# Substitutions in an antibody Fv modelled against nitrogen regulatory protein P-II

The target was bacterial nitrogen regulatory protein P-II: MAEMQMVLIVCDAGVTARVTEIINEAGAPGYTVLHDATGKGESGPRENTPIWPGLNSVILCAVPADCVPNIREGLDALRKQRSARHLPLKMFVWALEEAH

The starting Fv, with heavy (HC) and light (LC) chains each numbered sequentially, was: VH: QVQLVQSGAEVKKPGSSVKVSCKASGGNLEFRRTGWVRQAPGQGLEWVGSVLAFTGKANYARKFQGRVTITADKSSNIAYMELTSLRFEDTAVYYCARQERFGTPESPFRVYFAMAVWGQGTTVTVSS VL: QSALTQPPSASGSPGQSVTISCTGTYNDIRKFGNISWYQQHAGKVPKLMIFEARYRISGVPDRFSGSKSGNTASLTVSGLQAEDEADYYCSSYDRANRPYVFGGGTKLTVL

In silico complex, binder last:
């Protein structure tokens, strides 16, 4: 049985389409997008400011574990693009137990 | 609707290099792997390698490691395959092909891939 | 060495059924996956017919069927027609490492 992982990606709404392309190429069977997410980043005394004036997207996908390195590779490439270099883009991964 | 159009036939001498191009229209190459497959006269299909234009990362068949470079330019929508130190045995038709993803209702958590769109092929002849 | 073995040829008369095999030669059966079949008429480009061993691409006649059992995939052409005369290739793909592997091909002759 392939080990399943949950991948959660929080990104600027403007890169949502590129993120979904990345996870699809890596072999994600599907995903759910929560549009229009708001939030606040904490890093020292700074707040989530007008430099992120738009909204975030939250993308959830359950994937086989062997897809995760390729998702990470694609997100790393996205982070290097000038148009995305300073935008929110975070990836969280955890193991899934089979439900039911 | 995606079409792949390849550069024209090449005649090359042993020891030289060839660079074949593959331009996509009706869709882009950025988030789909472009593969290269060759076929020597009277022989079968042989995978050479592939690239994902978005990452710039390529994968090569072991047989071609060190002699082949596969690249893609996402802004022009063109993929390239360059083969160096040409030998007579490199005489072949070289195809580019675009990978597509497939799913089925019976396997909602599984995704499959295959080369669904093919270029017309580029004949490379290595002769003295 | 090729990881996928096909018979070099197969033949049948019009209306008959012909089966072409594709056998993985790896010790690790996990490397025998995501099997596809391609048809290539003489002088033409390859055409994807079947993905994941048994699912037909849209527009492929239902007389082309595929199956897989263990380390062997099979392509069956029933109701054989003259236009089915072509070379047939199986392939496998490993999405984690991104290589394709092709079988050696089978020349199908319609007698």
């Amino acid at each position: 049985m392939a080990e399943m992982q949950m991948v959660l990606i929080v990104c600027d709404a403007g890169v949502t389409a590129r993120v979904t392309e990345i996870i699809n190429e890596a072999g994600a069977p599907g995903y759910t997008v929560l549009h229009d997410a708001t939030g606040k980043g904490e890093s020292g005394p700074r707040e989530n400011t007008p430099i992120w004036p738009g909204l975030n997207s939250v993308i959830l996908c359950a994937v086989p574990a062997d897809c995760v390195p390729n998702i990470r590779e694609g997100l790393d490439a996205l982070r290097k693009q000038r148009s995305a270099r300073h935008l929110p883009l975070k990836m969280f991964v955890w193991a899934l137990e089979e439900a039911h | 609707q995606v079409q792949l159009v390849q550069s024209g036939a090449e005649v090359k001498k042993p020891g030289s290099s060839v660079k074949v191009s593959c331009k996509a229209s009706g869709g882009n190459l950025e988030f789909r792997r472009t593969g290269w497959v060759r076929q020597a006269p009277g022989q079968g299909l042989e995978w050479v390698g592939s690239v994902l234009a978005f990452t710039g990362k390529a994968n090569y068949a072991r047989k071609f490691q060190g002699r082949v470079t596969i690249t893609a330019d996402k802004s022009s929508n063109i993929a390239y395959m360059e083969l160096t130190s040409l030998r007579f045995e490199d005489t072949a038709v070289y195809y580019c092909a675009r990978q597509e993803r497939f799913g089925t209702p019976e396997s909602p958590f599984r995704v499959y891939f295959a080369m669904a769109v093919w270029g017309q092929g580029t004949t490379v002849t290595v002769s003295s | 060495q090729s990881a996928l073995t096909q018979p070099p040829s197969a033949s049948g008369s019009p209306g008959q059924s012909v089966t072409i095999s594709c056998t993985g030669t790896y010790n690790d059966i996990r490397k025998f996956g995501n099997i596809s079949w391609y048809q290539q008429h003489a002088g033409k480009v390859p055409k994807l017919m079947i993905f994941e061993a048994r699912y037909r691409i849209s527009g492929v006649p239902d007389r082309f069927s595929g199956s897989k059992s263990g380390n062997t995939a099979s392509l069956t052409v029933s109701g054989l027609q003259a236009e089915d005369e072509a070379d047939y290739y199986c392939s496998s793909y490993d999405r984690a490492n991104r290589p394709y592997v092709f079988g050696g091909g089978t020349k199908l002759t319609v007698l």

All structures and binding outcomes described here were computed, not measured.

## 1. HC V111->Q and LC R98->D

The variant carrying HC V111->Q and LC R98->D was predicted to perform far worse than its parent, the starting design. HC V111 in CDR-H3 had rested on target G27 and P29, while LC R98 in CDR-L3 had formed a salt bridge with target E25 and touched target N70. The variant could not be placed reliably. An aspartate facing a glutamate was a plausible cause, although the glutamine may also have contributed.

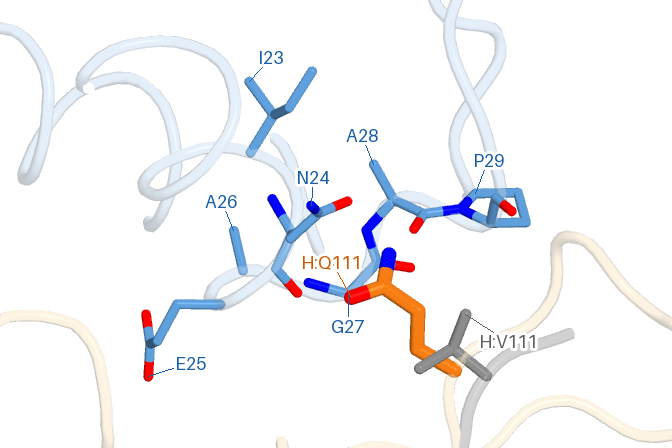
HC V111->Q laid onto the parent's pose beside target I23 to P29, with the old side chain gray, the new one orange and the target blue. Each close-up shows one of several predicted models, with close polar atoms joined by dashes; the text follows the consensus of the predictions, so the two can differ.

## 2. HC R33->Y and HC R110->K

With HC R33->Y and HC R110->K, the complex was expected to form less readily. In CDR-H1, the tyrosine still lay against target E25 but could not reproduce the arginine's salt bridge. HC position 110 only grazed target P29 with either side chain, so the lost charge pair seemed the likelier explanation.

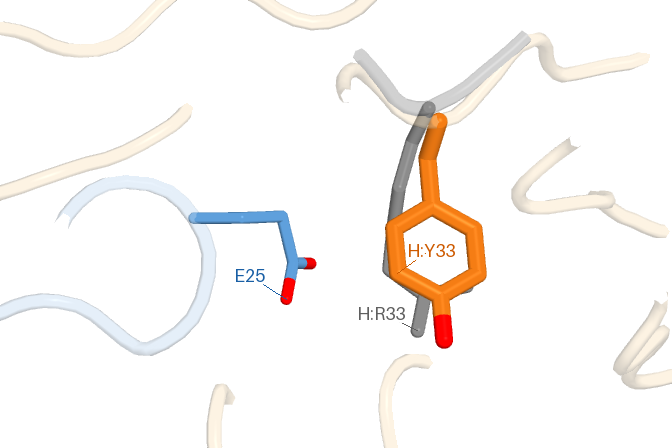
HC R33->Y beside target E25.

## 3. HC F31->Q and HC F113->Y

In the models, HC F31->Q with HC F113->Y appeared to compromise binding severely. HC F31 in CDR-H1 had covered R18 and E21 on a target helix, and HC F113 in CDR-H3 had lain against target G27. Both substitutions added polarity where nonpolar rings had met the target, but no dependable pose emerged, and their effects could not be separated.

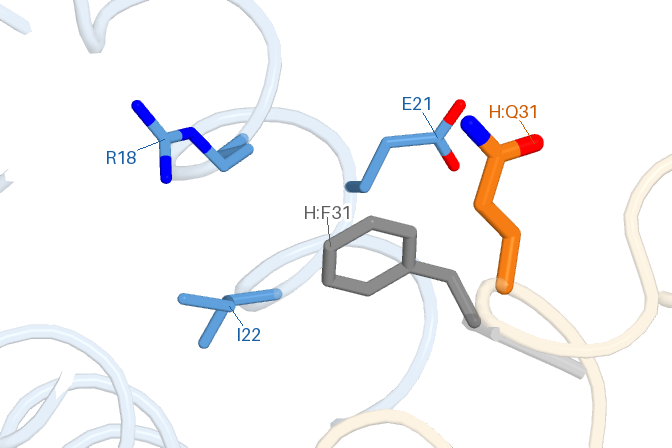
HC F31->Q laid onto the parent's pose, with target R18, E21 and I22.

## 4. HC G103->Q and HC F109->N

The form bearing HC G103->Q and HC F109->N, both in CDR-H3, was predicted to outperform the parent, and both substitutions were carried forward. Whereas the glycine had made no lasting contact, HC Q103 lay against target P29 and hydrogen-bonded to its backbone. HC N109 gave up the phenylalanine's packing on that proline and only brushed target P29 and P64. The new hydrogen bond may have outweighed the lost ring contact, although neither substitution was tested alone.

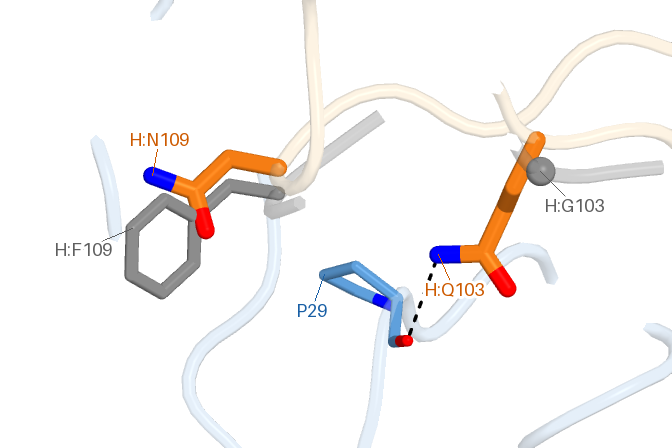
HC F109->N and HC G103->Q around target P29.

## 5. HC R101->M

After HC R101->M, the complex was expected to form far less readily than the new parent's. This CDR-H3 arginine had leaned on target N24 and donated a hydrogen bond to the backbone of target A28. Methionine is also long and flexible, but its side chain has neither charge nor a donor. The absence of a reliable pose suggested that the guanidinium group helped anchor the loop.

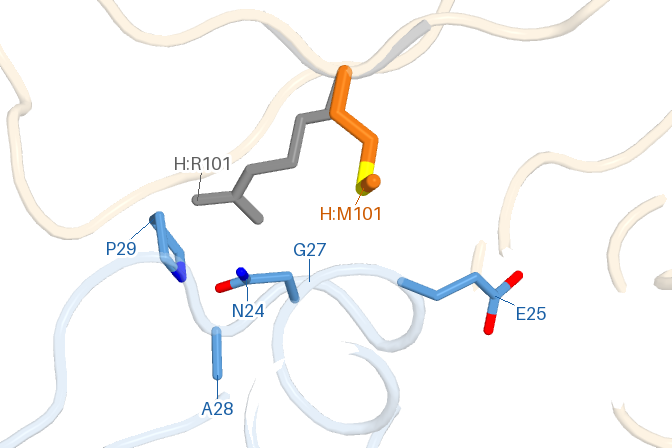
HC R101->M near target N24, E25, G27, A28 and P29.

## 6. HC Q103->I and LC R95->Q

Together, HC Q103->I and LC R95->Q appeared to weaken modelled binding. HC I103 lost both the packing and the hydrogen bond at target P29. LC R95 in CDR-L3 had paired with target D66, touched target C67 and made a backbone hydrogen bond to target N70, whereas the glutamine scarcely reached N70. HC R110 gained contact with target P64 and a salt bridge to target D66, apparently without offsetting these losses.

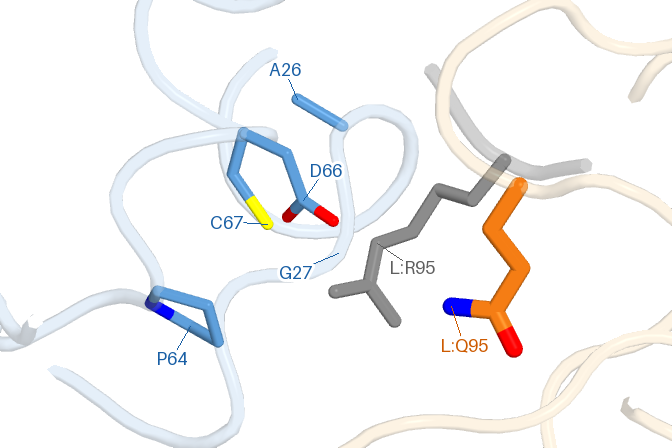
LC R95->Q near target A26, G27, P64, D66 and C67.

## 7. HC F31->M and HC R101->G

The variant with HC F31->M and HC R101->G performed far worse than the parent in the predictions, and its position on the target was uncertain. HC F31 had spanned target R18, E21 and I22, and methionine offered hydrophobicity without the flat ring. Glycine removed the side chain that had engaged target N24 and A28. Given variant 5, that loss could have sufficed, leaving the methionine's effect unknown.

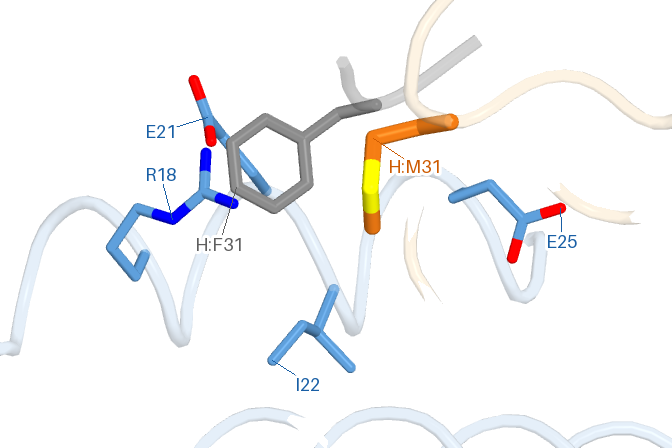
HC F31->M beside target R18, E21, I22 and E25.

## 8. LC P99->K

With LC P99->K, the complex was predicted to form more readily, and this variant became the parent. Neither residue at this CDR-L3 position made steady contact with the target. Nearby, however, LC A96 regained its starting contact with target D66 and its backbone hydrogen bond to target N70, while HC K57 lost a salt bridge to target E73. Because proline restricts the backbone, its removal may have let the loop settle more favorably.

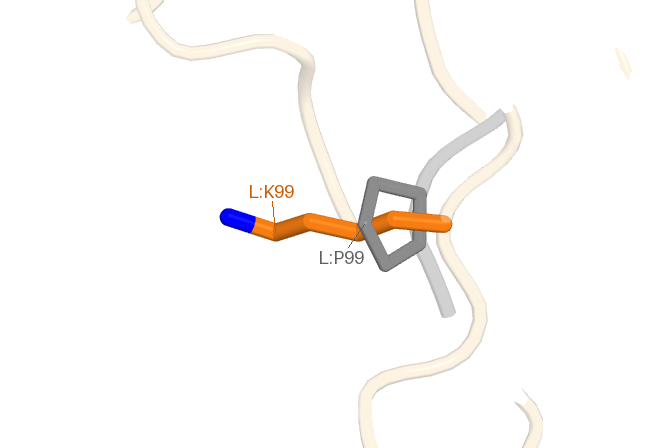
LC P99->K, with no target residue close enough to be drawn.

## 9. LC R30->I and LC R98->L

The combination of LC R30->I and LC R98->L appeared to reduce computed binding sharply. In the parent, LC R98 had bridged target E25 and E73 and hydrogen-bonded to target N70. Leucine, unable to make these polar interactions, merely grazed N70, and neighboring LC R95 and LC A96 also lost contacts. LC R30 in CDR-L1 had hardly touched target M1, so its replacement probably mattered less.

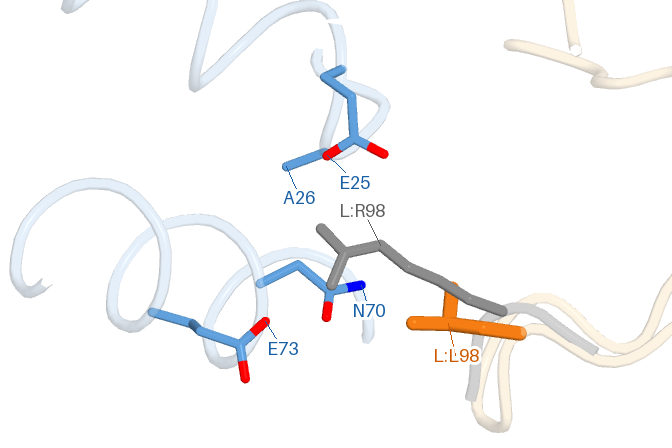
LC R98->L facing target E25, A26, N70 and E73.

## 10. HC K57->D and LC R95->M

The form with HC K57->D and LC R95->M was predicted to fare far worse than the parent. In CDR-H2, the lysine had lain against target E73, and aspartate brought a like charge close to that glutamate. LC M95 kept the backbone hydrogen bond to target N70 but lost the contacts with target D66 and C67, and LC A96 also disengaged. Repulsion and a loosened CDR-L3 could each have contributed.

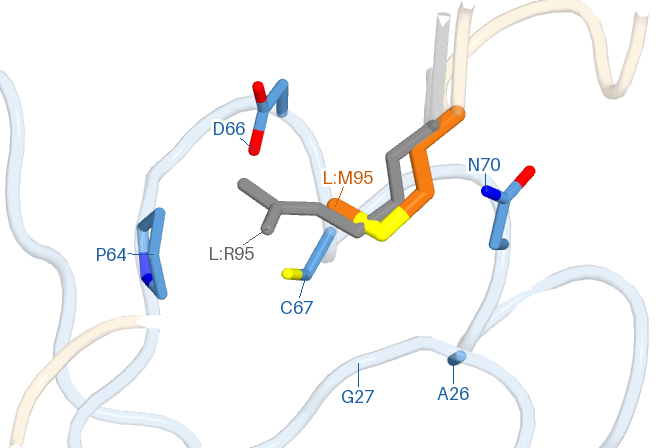
LC R95->M near target A26, G27, P64, D66, C67 and N70.

## 11. LC K31->L and LC R95->I

After LC K31->L and LC R95->I, the complex was expected to form more readily, and both substitutions were kept. LC position 31 in CDR-L1 had no steady target contact before or after. LC I95 retained the backbone hydrogen bond to target N70 while giving up the salt bridge to target D66 and the contact with target C67. That bridge was therefore dispensable in this setting, but the contacts did not explain the improvement.

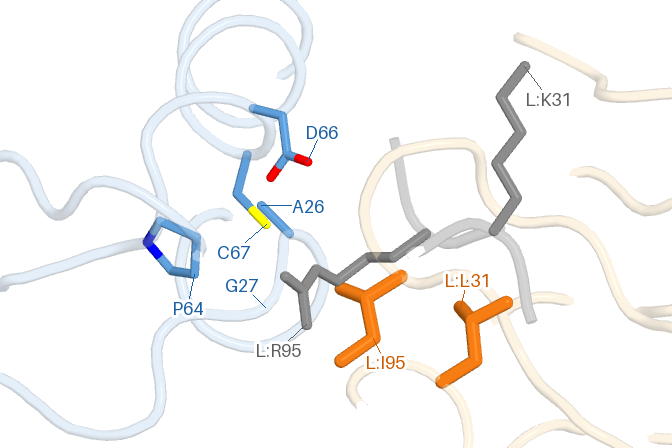
LC R95->I and LC K31->L, with target A26, G27, P64, D66 and C67.

## 12. LC I95->E and LC R98->T

In the models, LC I95->E with LC R98->T appeared to impair binding greatly, and no trustworthy pose was obtained. Threonine was too short and lacked the charge to replace the arginine between target E25 and E73. The glutamate, at a position that had bonded to target N70 through its backbone, added negative charge near target D66. Both changes plausibly suited this acidic surface poorly.

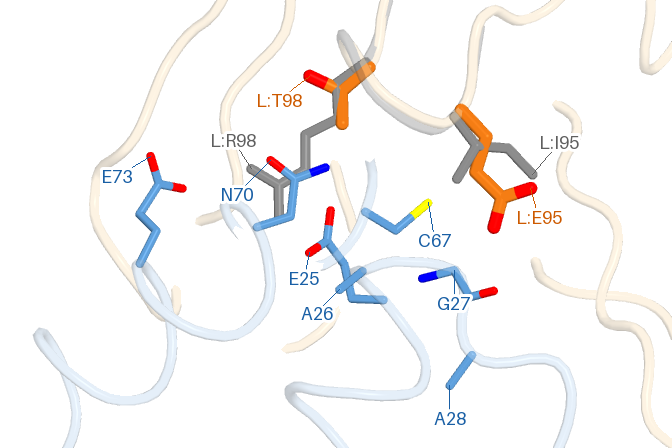
LC R98->T and LC I95->E laid onto the parent's pose, with target E25 to A28, C67, N70 and E73.

## 13. HC L52->I and LC R98->K

The variant combining HC L52->I and LC R98->K was predicted to perform far worse than the parent. HC I52 in CDR-H2 touched target E25 as the leucine had. LC K98 still hydrogen-bonded to target N70 but formed neither salt bridge, and LC A96 lost its own bond to N70. Positive charge alone seemed insufficient, perhaps because lysine's single amino group could not span two carboxylates as the broad guanidinium group had.

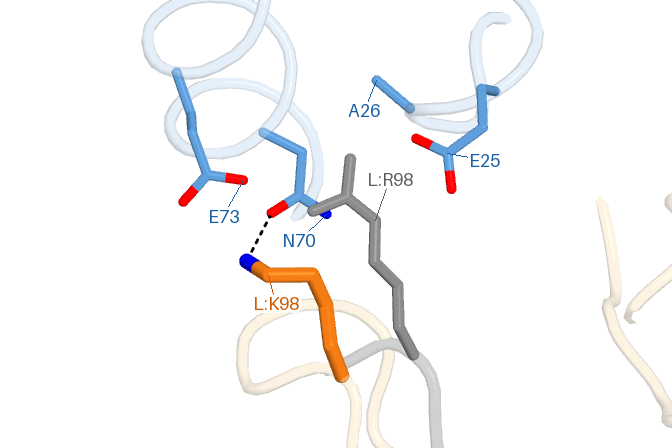
LC R98->K facing target E25, A26, N70 and E73.

## 14. LC R98->I

With LC R98->I alone, the complex was expected to form far less readily. Isoleucine stayed against target N70 but lost the hydrogen bond to it and the salt bridges to target E25 and E73. Hydrogen bonds from HC R101 to target N24 and from LC A96 to target N70 also disappeared, and new contacts by HC N109 and HC R110 did not compensate. This variant isolated the arginine's importance, which the paired substitutions had only suggested.

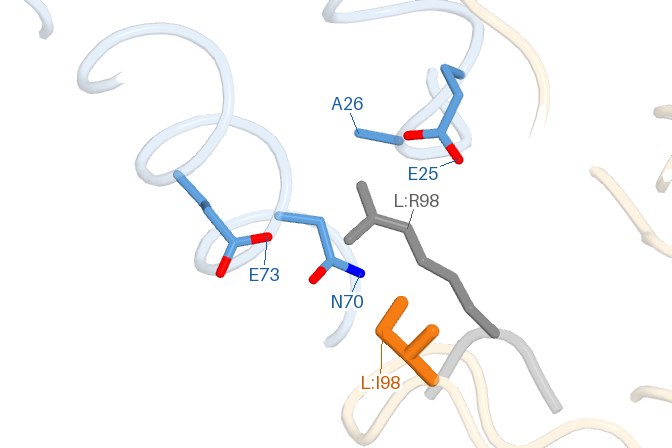
LC R98->I beside target E25, A26, N70 and E73.

## 15. HC F54->Y and LC R98->K

HC F54->Y with LC R98->K appeared to weaken predicted binding, so the parent was retained. In CDR-H2, tyrosine preserved the ring's contacts with target I22, A77, L78 and Q81 and added target G74. LC K98 again held target N70 without bridging either glutamate, which probably accounted for the decline. The loss was smaller than in variant 13, but this did not establish that tyrosine improved on phenylalanine.

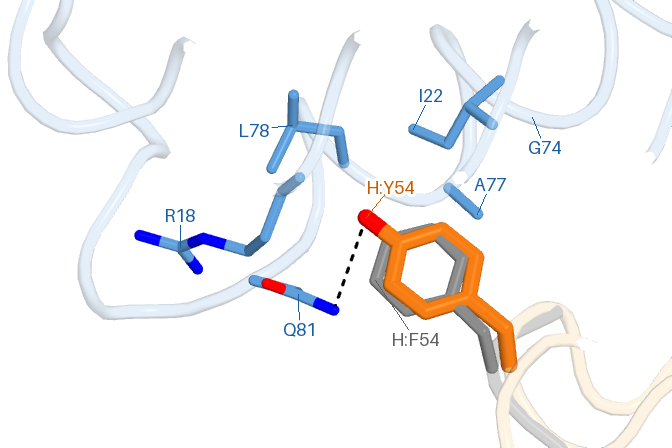
HC F54->Y among target R18, I22, G74, A77, L78 and Q81.

## The resulting design and the target's preferences

Variant 11 was the best design overall and was predicted to bind far better than the starting Fv. It carried HC G103->Q, HC F109->N, LC K31->L, LC R95->I and LC P99->K.

Its sequence was: VH: QVQLVQSGAEVKKPGSSVKVSCKASGGNLEFRRTGWVRQAPGQGLEWVGSVLAFTGKANYARKFQGRVTITADKSSNIAYMELTSLRFEDTAVYYCARQERFQTPESPNRVYFAMAVWGQGTTVTVSS VL: QSALTQPPSASGSPGQSVTISCTGTYNDIRLFGNISWYQQHAGKVPKLMIFEARYRISGVPDRFSGSKSGNTASLTVSGLQAEDEADYYCSSYDIANRKYVFGGGTKLTVL

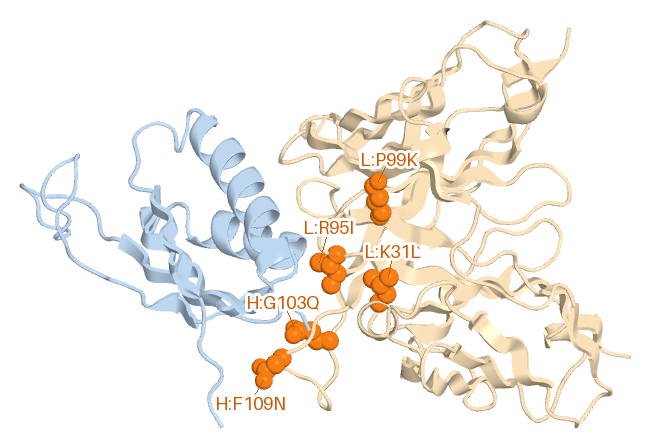
The whole final complex, with the target pale blue, the binder pale orange and side chains differing from the start as orange spheres.

The predictions most clearly favored two arginines: LC R98, joining target E25, E73 and N70, and HC R101, bonding to target N24 and the A28 backbone. Paired substitutions gave more tentative support to arginine at HC 33 opposite target E25, and to a hydrogen-bonding glutamine at HC 103 beside target P29.

Around these polar contacts, the favored design kept aromatic rings at HC 31 and HC 54 against the target helices, and nonpolar side chains at HC 111 and HC 113 over the target's G27 to P29 loop. LC 95 and LC 96 held target N70 through their backbones, with isoleucine accepted at LC 95 and lysine preferred to proline at LC 99.

The predictions disfavored variants that placed acidic residues near target E25, D66 or E73, and every variant that replaced either key arginine, even when lysine preserved the charge at LC 98.